Target, a DnaB-like helicase N-terminal domain-containing protein from Gammaproteobacteria: MSASPLESMPNSLSAEQAVLGGLMLDNCRWDEVADRIVADDFYTSAHREIFSEMERLLSHGKPIDLITLAEALEQNGKLERAGGFAYLAEMSKNTPSAANICAYADIVRERAVVREMISVANEIAEAGYAQDGRGSNELLDMAC

Starting nanobody (VHH), numbered sequentially rather than by an antibody scheme: EVQLVESGGGLVQAGGSLRLSCVASGINISDHLMAWYRQPPGNERDWVATIILDVTNYADSVKGRFTVSRDNAKNTLYLQMNSLEPEDTATYYCWDSNNDIWGQGTLVTVSS

This is the structural model for those sequences.
Amino acid sequence: MSASPLESMPNSLSAEQAVLGGLMLDNCRWDEVADRIVADDFYTSAHREIFSEMERLLSHGKPIDLITLAEALEQNGKLERAGGFAYLAEMSKNTPSAANICAYADIVRERAVVREMISVANEIAEAGYAQDGRGSNELLDMAC
Amino acid sequence: EVQLVESGGGLVQAGGSLRLSCVASGINISDHLMAWYRQPPGNERDWVATIILDVTNYADSVKGRFTVSRDNAKNTLYLQMNSLEPEDTATYYCWDSNNDIWGQGTLVTVSS
């Protein structure tokens, strides 16, 4: 079973934007954020691309801001997939502070965990309906 | 099942206009990064336009002539193509970056 065709999986775009915008404002918050979330925790593919590039730059000791991030994404051929310069600029403009960045990172992580739970539940349900030769122990192992 | 279905392609004379549609089913696309790509005959697939929320970006070759938009109530992505040139002849594809899903494509032929 899957979610309704017209309903999005659990996510918080505003929390995701606040984490990424906050990191651009205050690179020093990177370690706190990276301890909480990974790129795959972002629902929006553009945000996954942006976070991955931030990780690459910061792990090499390169500070980031709107301009350097956009340039790095362009050099790697990923700027369009990240939403373009206009989107990065809008996200930066709409993020006034990094003060609550850890709380927003926790929201991003929580929604990713719920999405994973839904995905696993759908797989278990589909396997049970399909009756494809799996035993009950195999299905229970999927749940664990 | 998640599916994107493009429509609106056809034969049009140079200088003409077409509006392409991409109807999404199985997902809500209102908060997805969506894009249009095109594949000219015998060539690679080229990026045309991207939309995320209300922010749009365009390839230089179509800037000022093409407009991407989205109607969230209809779960539909649009590409308005104006001042069409023979070089715009291609199969146009809708792409949902969040799920990495493509539509089947709709052919646009621009005659001189």

The site combines target loops, including Leu6 to Ser8 and Tyr43 to Thr44, with helical residues such as Leu13, Ser45, Arg81 and Tyr87. The nanobody's CDR1 meets target Leu6, Leu13 and Tyr43, its CDR2 lies against Leu13 and the stretch from Gly83 to Glu90, and its CDR3 reaches Ser45 and Arg81. All structures and changes in binding here come from computation, not measurement.

Q: What does I52R do in CDR2?

A: Predicted affinity decreases sharply, and the starting sequence remains the working design. Binder Ile52 rests against target Tyr87, while the arginine variant cannot be placed reliably. A long, charged side chain probably suits this aromatic surface less than a compact hydrocarbon does.

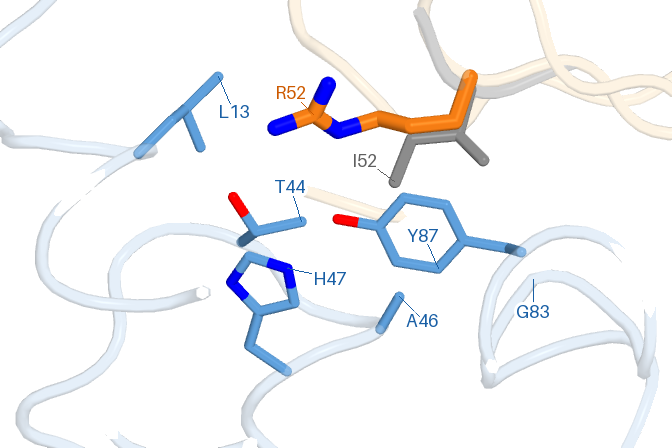
I52R near target Tyr87, overlaid on the earlier pose, with the old side chain gray, the new one orange and target residues blue. Here and below, any dashes link polar atoms that lie close in one sampled model; the text goes by what most predictions agree on, which may be fewer bonds.

Q: What about its neighbor, with L53A?

A: This variant is expected to be a much stronger binder and becomes the working design. Binder Leu53 presses against target Leu13, which alanine only grazes. Elsewhere, binder Asn28 gains contact with target Ser8, and hydrogen bonds form from the binder's Asp31 backbone to target Thr44 and from binder Asn98 to the target's Ser45 backbone. Removing bulk may let the other loops settle closer.

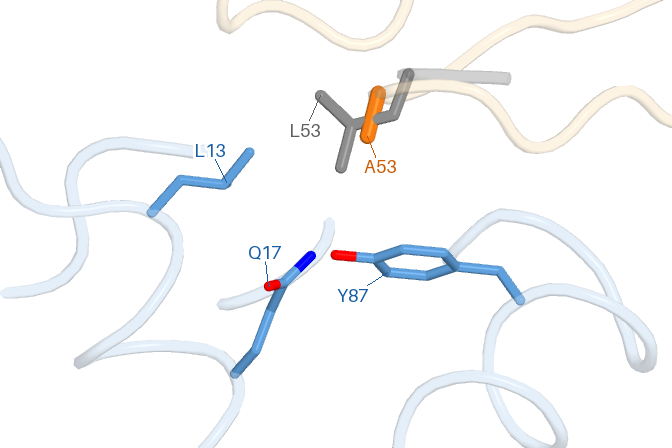
L53A beside target Leu13, Gln17 and Tyr87.

Q: How do N28S and I52G fare together?

A: The pair is strongly disfavored by the calculation and is dropped. Binder Asn28 lies along target Leu6 to Ser8, hydrogen bonding to the Leu6 backbone and to Ser8, and binder Ile52 covers target Tyr87. No dependable pose emerges for the variant. Both edits shorten contacting side chains, so either could be responsible.

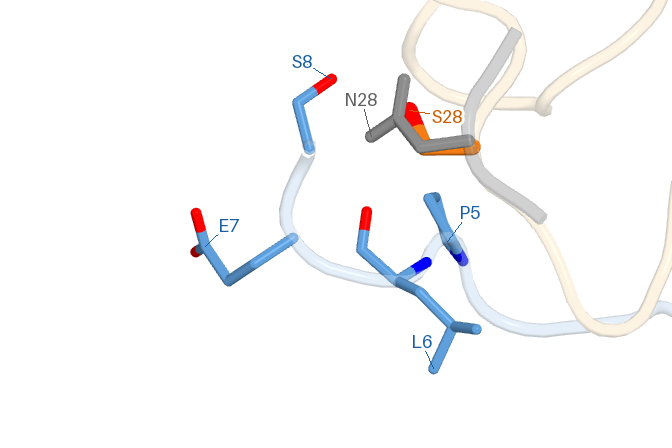
N28S beside target Leu6, Glu7 and Ser8, overlaid on the earlier pose.

Q: What follows from N57F in CDR2?

A: The result is expected to be a far weaker binder, so Asn57 stays. This binder residue hydrogen bonds to the backbone of target Gly83. The variant's placement is uncertain, but a phenyl ring cannot make that bond and may be too bulky to sit so near the target's main chain.

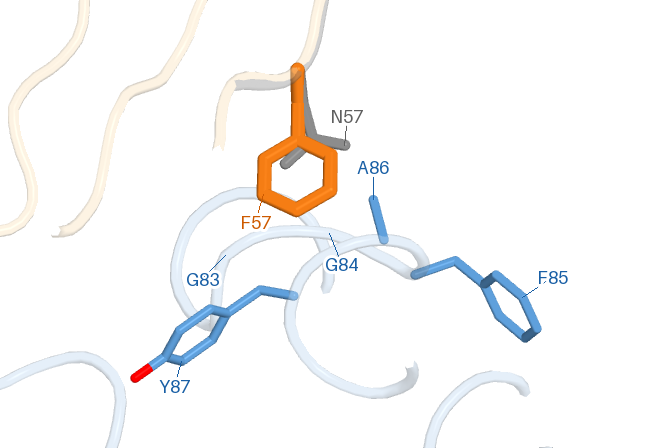
N57F near target Gly83, Ala86 and Tyr87, overlaid on the earlier pose.

Q: What happens when L33G accompanies A53L?

A: Predicted affinity decreases greatly, and neither edit is kept. Binder Leu33, in CDR1, brushes target Ala46 and Glu80 to Gly83, while binder Ala53 brushes target Leu13. The variant has no trustworthy pose. Restoring leucine at 53 undoes the earlier gain, so glycine's own effect cannot be read from this step.

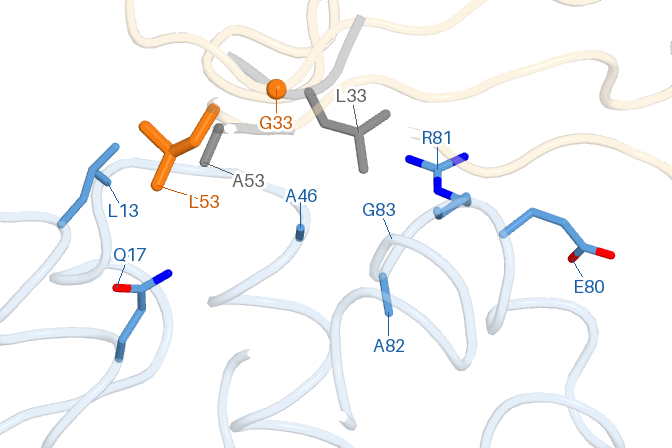
L33G and A53L with target Leu13, Ala46 and Glu80 to Gly83.

Q: And L33D on its own?

A: It is computed to be highly unfavorable and is discarded. The light contacts of binder Leu33 give way to an unresolved binding mode. Although target Arg81 is close, so are Ala46 and Glu80, and partly burying a carboxylate there probably costs more than any attraction repays.

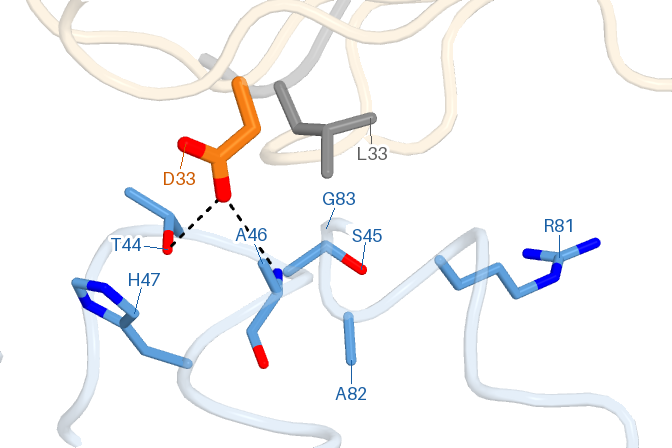
L33D among target Ala46, Arg81, Ala82 and Gly83.

Q: What is the effect of D31N in CDR1?

A: Predicted affinity increases, and the edit joins the working design. Like the aspartate, binder Asn31 hydrogen bonds to target Asn11 and, through its backbone, to target Thr44. Its side chain now leans on target Leu13 instead of Tyr43. A neutral amide is plausibly easier than a charge to bury beside a leucine.

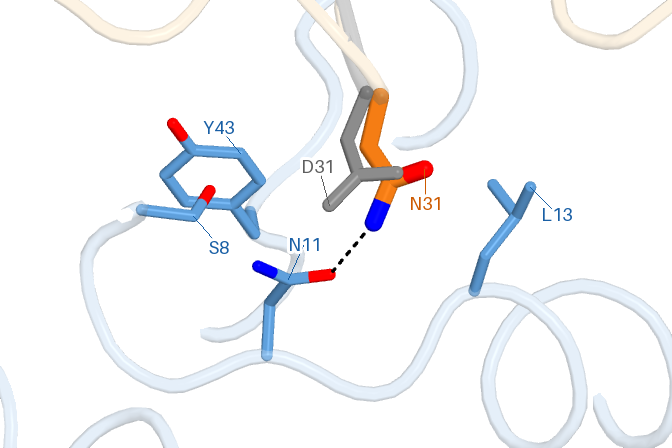
D31N with target Asn11, Leu13 and Tyr43.

Q: How does S97Q in CDR3 compare?

A: Predicted affinity is essentially unchanged, and Ser97 is retained. Binder Gln97 preserves the serine's hydrogen bond to target Ser45 and also reaches target Arg81, lying against it and bonding to its backbone. However, binder Leu33 loses its own contact with Arg81, so gain and loss may cancel.

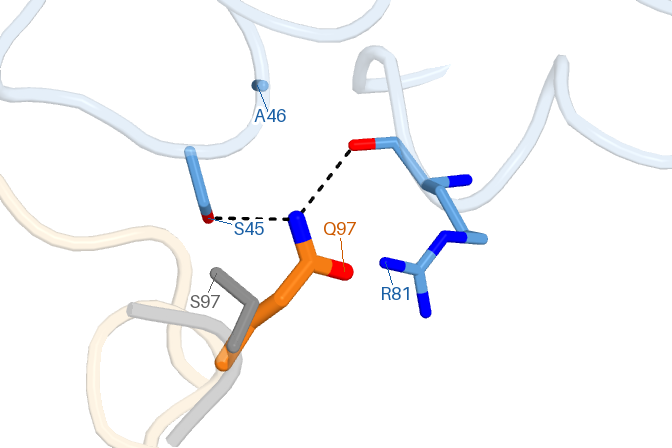
S97Q with target Ser45, Ala46 and Arg81.

Q: What comes of combining N57E with S97I?

A: The calculation strongly disfavors the combination, and it is set aside. Binder Glu57 touches target Ala86 but lacks the asparagine's bond to the Gly83 backbone. Binder Ile97 bonds to target Ser45 through its backbone, having no polar side chain. In the binder's framework, Tyr37 gains a hydrogen bond to target Glu80 as Trp47 loses contact with it. Lost side-chain hydrogen bonds may explain the result, though neither edit is isolated.

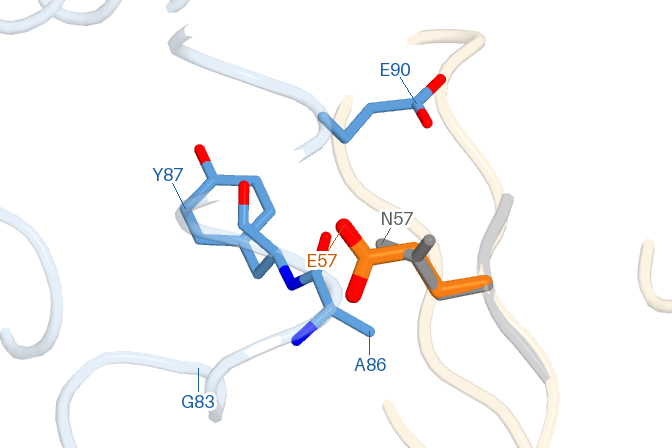
N57E near target Gly83, Ala86 and Glu90, with the old binder overlaid on the new pose.

Q: What do N28I and N31H do to CDR1?

A: Together they are computed to be favorable, and both enter the working design. Binder Ile28 still lies along target Leu6, Glu7 and Ser8, without the asparagine's hydrogen bond to the Leu6 backbone. Binder His31 keeps the links to target Asn11, Leu13 and Thr44. A snugger fit at either position is possible, but the contacts do not show where the gain arises.

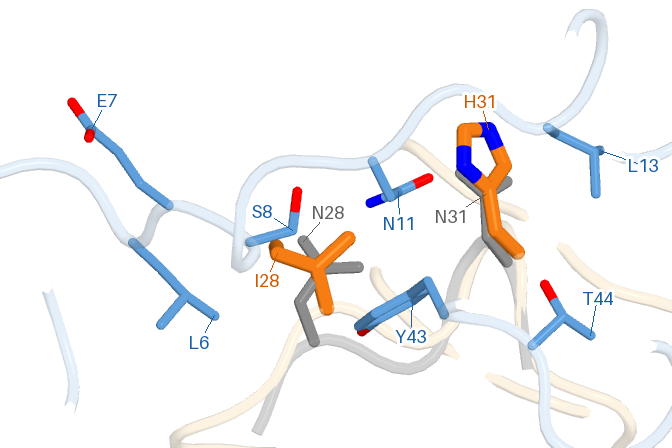
N28I and N31H with target Leu6 to Ser8, Asn11, Leu13 and Thr44.

Q: What about I27Q together with N98H?

A: This variant is expected to be a much weaker binder and is not carried forward. Binder Ile27 only skims target Leu6, whereas binder Asn98 hydrogen bonds to target Ser45 and to the backbones of Tyr43 and Ser45. The variant finds no convincing pose. Histidine may be unable to reproduce that network, although the edit at 27 could also matter.

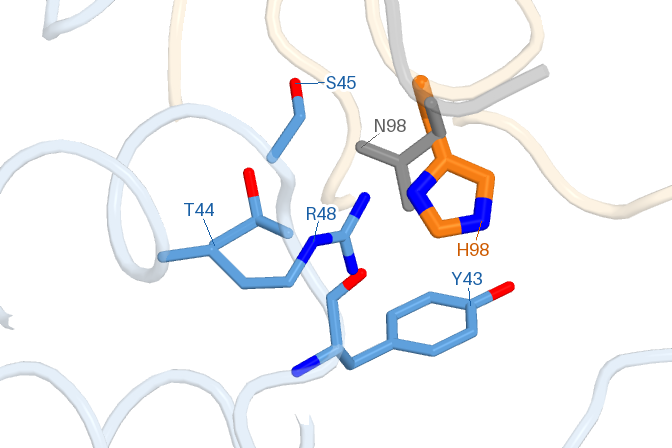
N98H with target Tyr43, Thr44, Ser45 and Arg48.

Q: How does the pairing of I28T and L33Y turn out?

A: Predicted affinity decreases steeply, leaving the working design as it is. Binder Ile28 lines the target's Leu6 loop, and binder Leu33 sits against target Ala46 and Arg81. The new arrangement is too uncertain to read. Tyrosine may crowd that space, and threonine offers the loop less nonpolar surface.

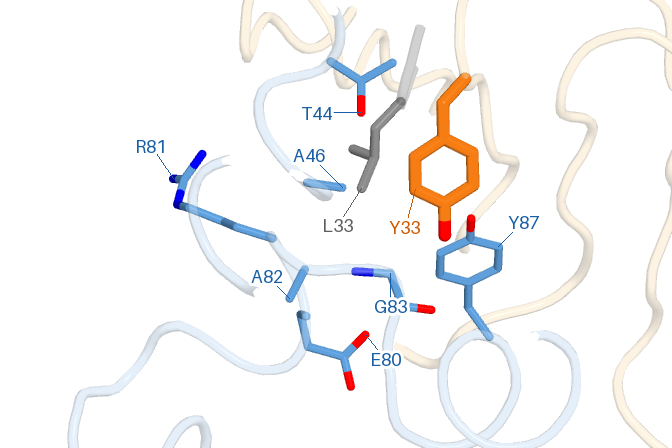
L33Y among target Ala46, Glu80, Arg81 and Tyr87.

Q: What if A53L comes with N98Y?

A: The pair is computed to be very unfavorable and is dropped, with no reliable pose. Binder Ala53 lightly meets target Leu13, Gln17 and Tyr87, and leucine returns the bulk whose removal helped before. Tyrosine replaces the compact amide of binder Asn98 that bonds to target Tyr43 and Ser45. Either change might be enough.

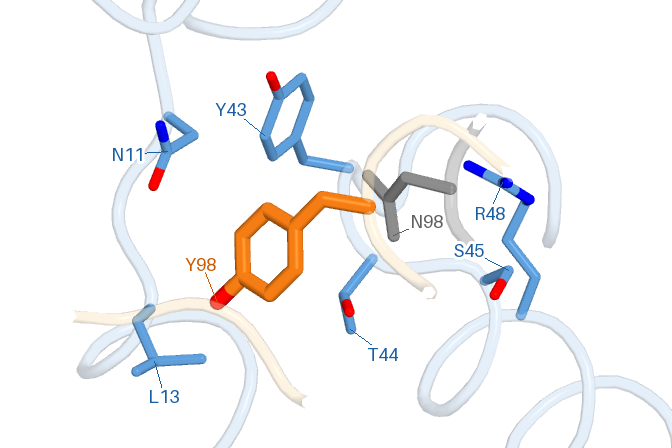
N98Y near target Tyr43, Thr44, Ser45 and Arg48.

Q: What do the two valines of I27V and L33V bring?

A: The calculation disfavors them by a wide margin, and neither is kept. Binder Val27 loses the isoleucine's faint touch on target Leu6. Binder Val33 holds on to target Ala46 but no longer reaches Arg81, while binder Ile52 gains contact with target Thr44. Valine may be too short at 33, though the edit at 27 could share the cost.

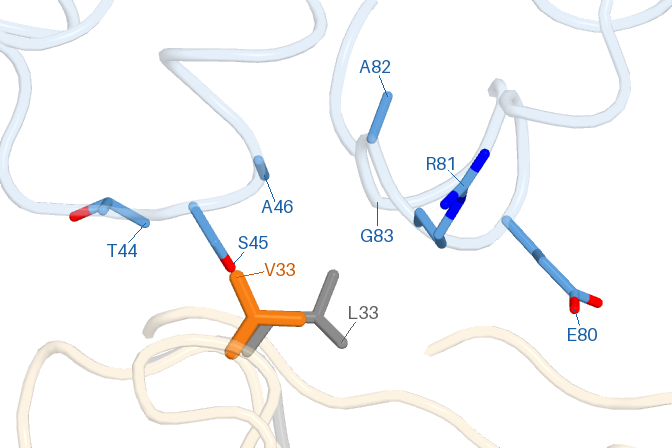
L33V with target Thr44, Ala46 and Arg81.

Q: How does G26S in CDR1 fare?

A: Predicted affinity stays about level, and the working design keeps Gly26. With glycine or serine, this binder position only grazes target Leu6, so the added hydroxyl appears to find no partner.

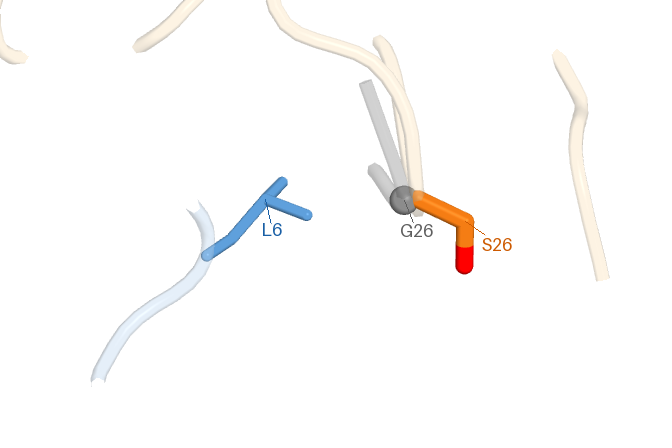
G26S beside target Leu6.

Q: And G26R at the same position?

A: It is computed to be roughly neutral and is not adopted. Binder Arg26 makes the same glancing contact with target Leu6 as glycine. Tolerance of both serine and a large cation suggests a position at the rim, open to solvent.

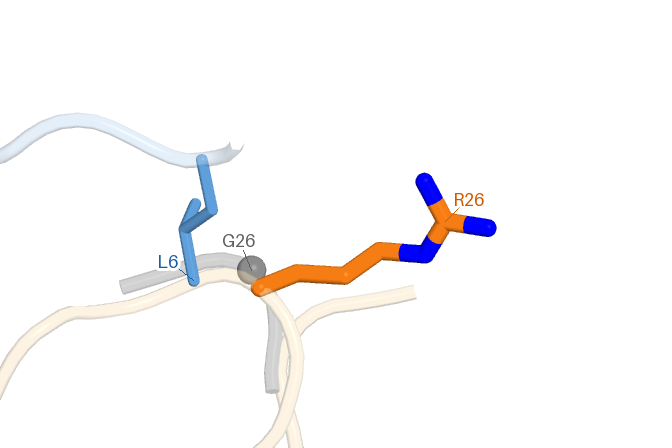
G26R beside target Leu6.

Q: What happens with H32N plus S97G?

A: The variant is expected to be a far weaker binder and is discarded. Binder His32 both rests against and hydrogen bonds to target Tyr43, which asparagine hardly reaches. Binder Gly97 bonds to target Ser45 only through its backbone. Binder Asn98 gains contact with target Thr44 and backbone bonds to Ser45 and Arg48, but binder His31 loses its backbone bond to Thr44. The new contacts apparently fail to compensate, and the edits cannot be separated.

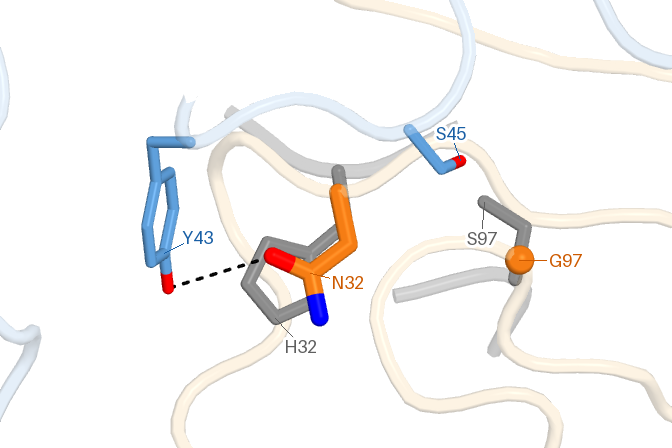
S97G and H32N with target Tyr43 and Ser45.

Q: What does H32L do alone?

A: Predicted affinity decreases substantially, so His32 stays. Binder Leu32 still contacts target Tyr43 but cannot hydrogen bond to it. Again binder His31 loses its bond to target Thr44 while binder Asn98 moves against that residue. Histidine probably supplies both shape and polarity, helping to hold its neighbor in place.

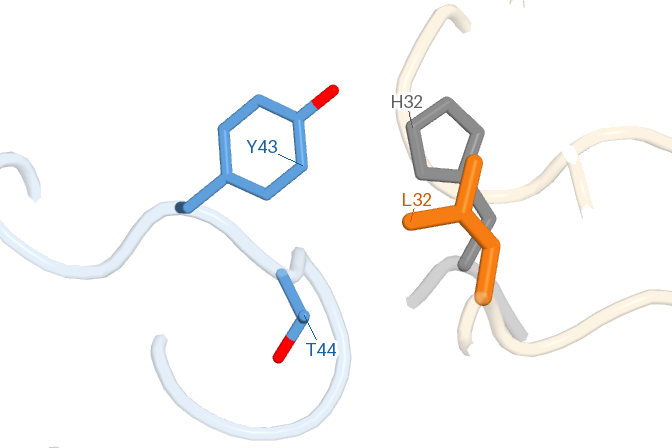
H32L with target Tyr43 and Thr44.

The best design overall carries N28I, D31H (by way of asparagine) and L53A. It is expected to be a much stronger binder than the start, and its interface is modelled with confidence.

Final sequence: EVQLVESGGGLVQAGGSLRLSCVASGIIISHHLMAWYRQPPGNERDWVATIIADVTNYADSVKGRFTVSRDNAKNTLYLQMNSLEPEDTATYYCWDSNNDIWGQGTLVTVSS

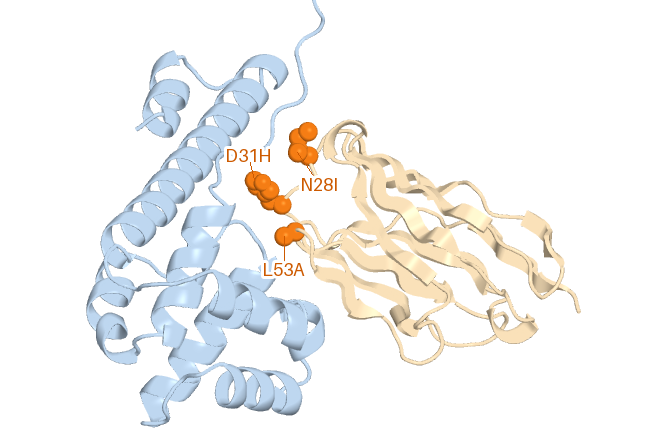
The final complex, with the target pale blue, the binder pale orange and side chains that differ from the start as orange spheres.

For this target, the predictions favor a polar core around its Tyr43, Thr44 and Ser45, served by binder His32, Asn98, the backbone of residue 31 and a hydrogen-bonding side chain at 97, either serine or glutamine. Binder Asn57 adds a bond to the target's Gly83 backbone, and binder position 31 does best with an uncharged polar side chain between target Asn11 and Leu13.

Around that core, they favor medium aliphatic side chains: binder Leu33 against target Ala46 and Arg81, and binder Ile52 against target Tyr87. Binder Ile28 along the target's Leu6 loop is supported only in company with His31, and binder Val55, against target Ala86, Tyr87 and Glu90, is untested. Binder position 53 is better as a small alanine, while 26 is permissive. The changes to avoid, by these predictions, are leucine at 53 or 32, aspartate at 33, arginine at 52 and phenylalanine at 57. Rings at 98 also look risky, though they appear only alongside other edits.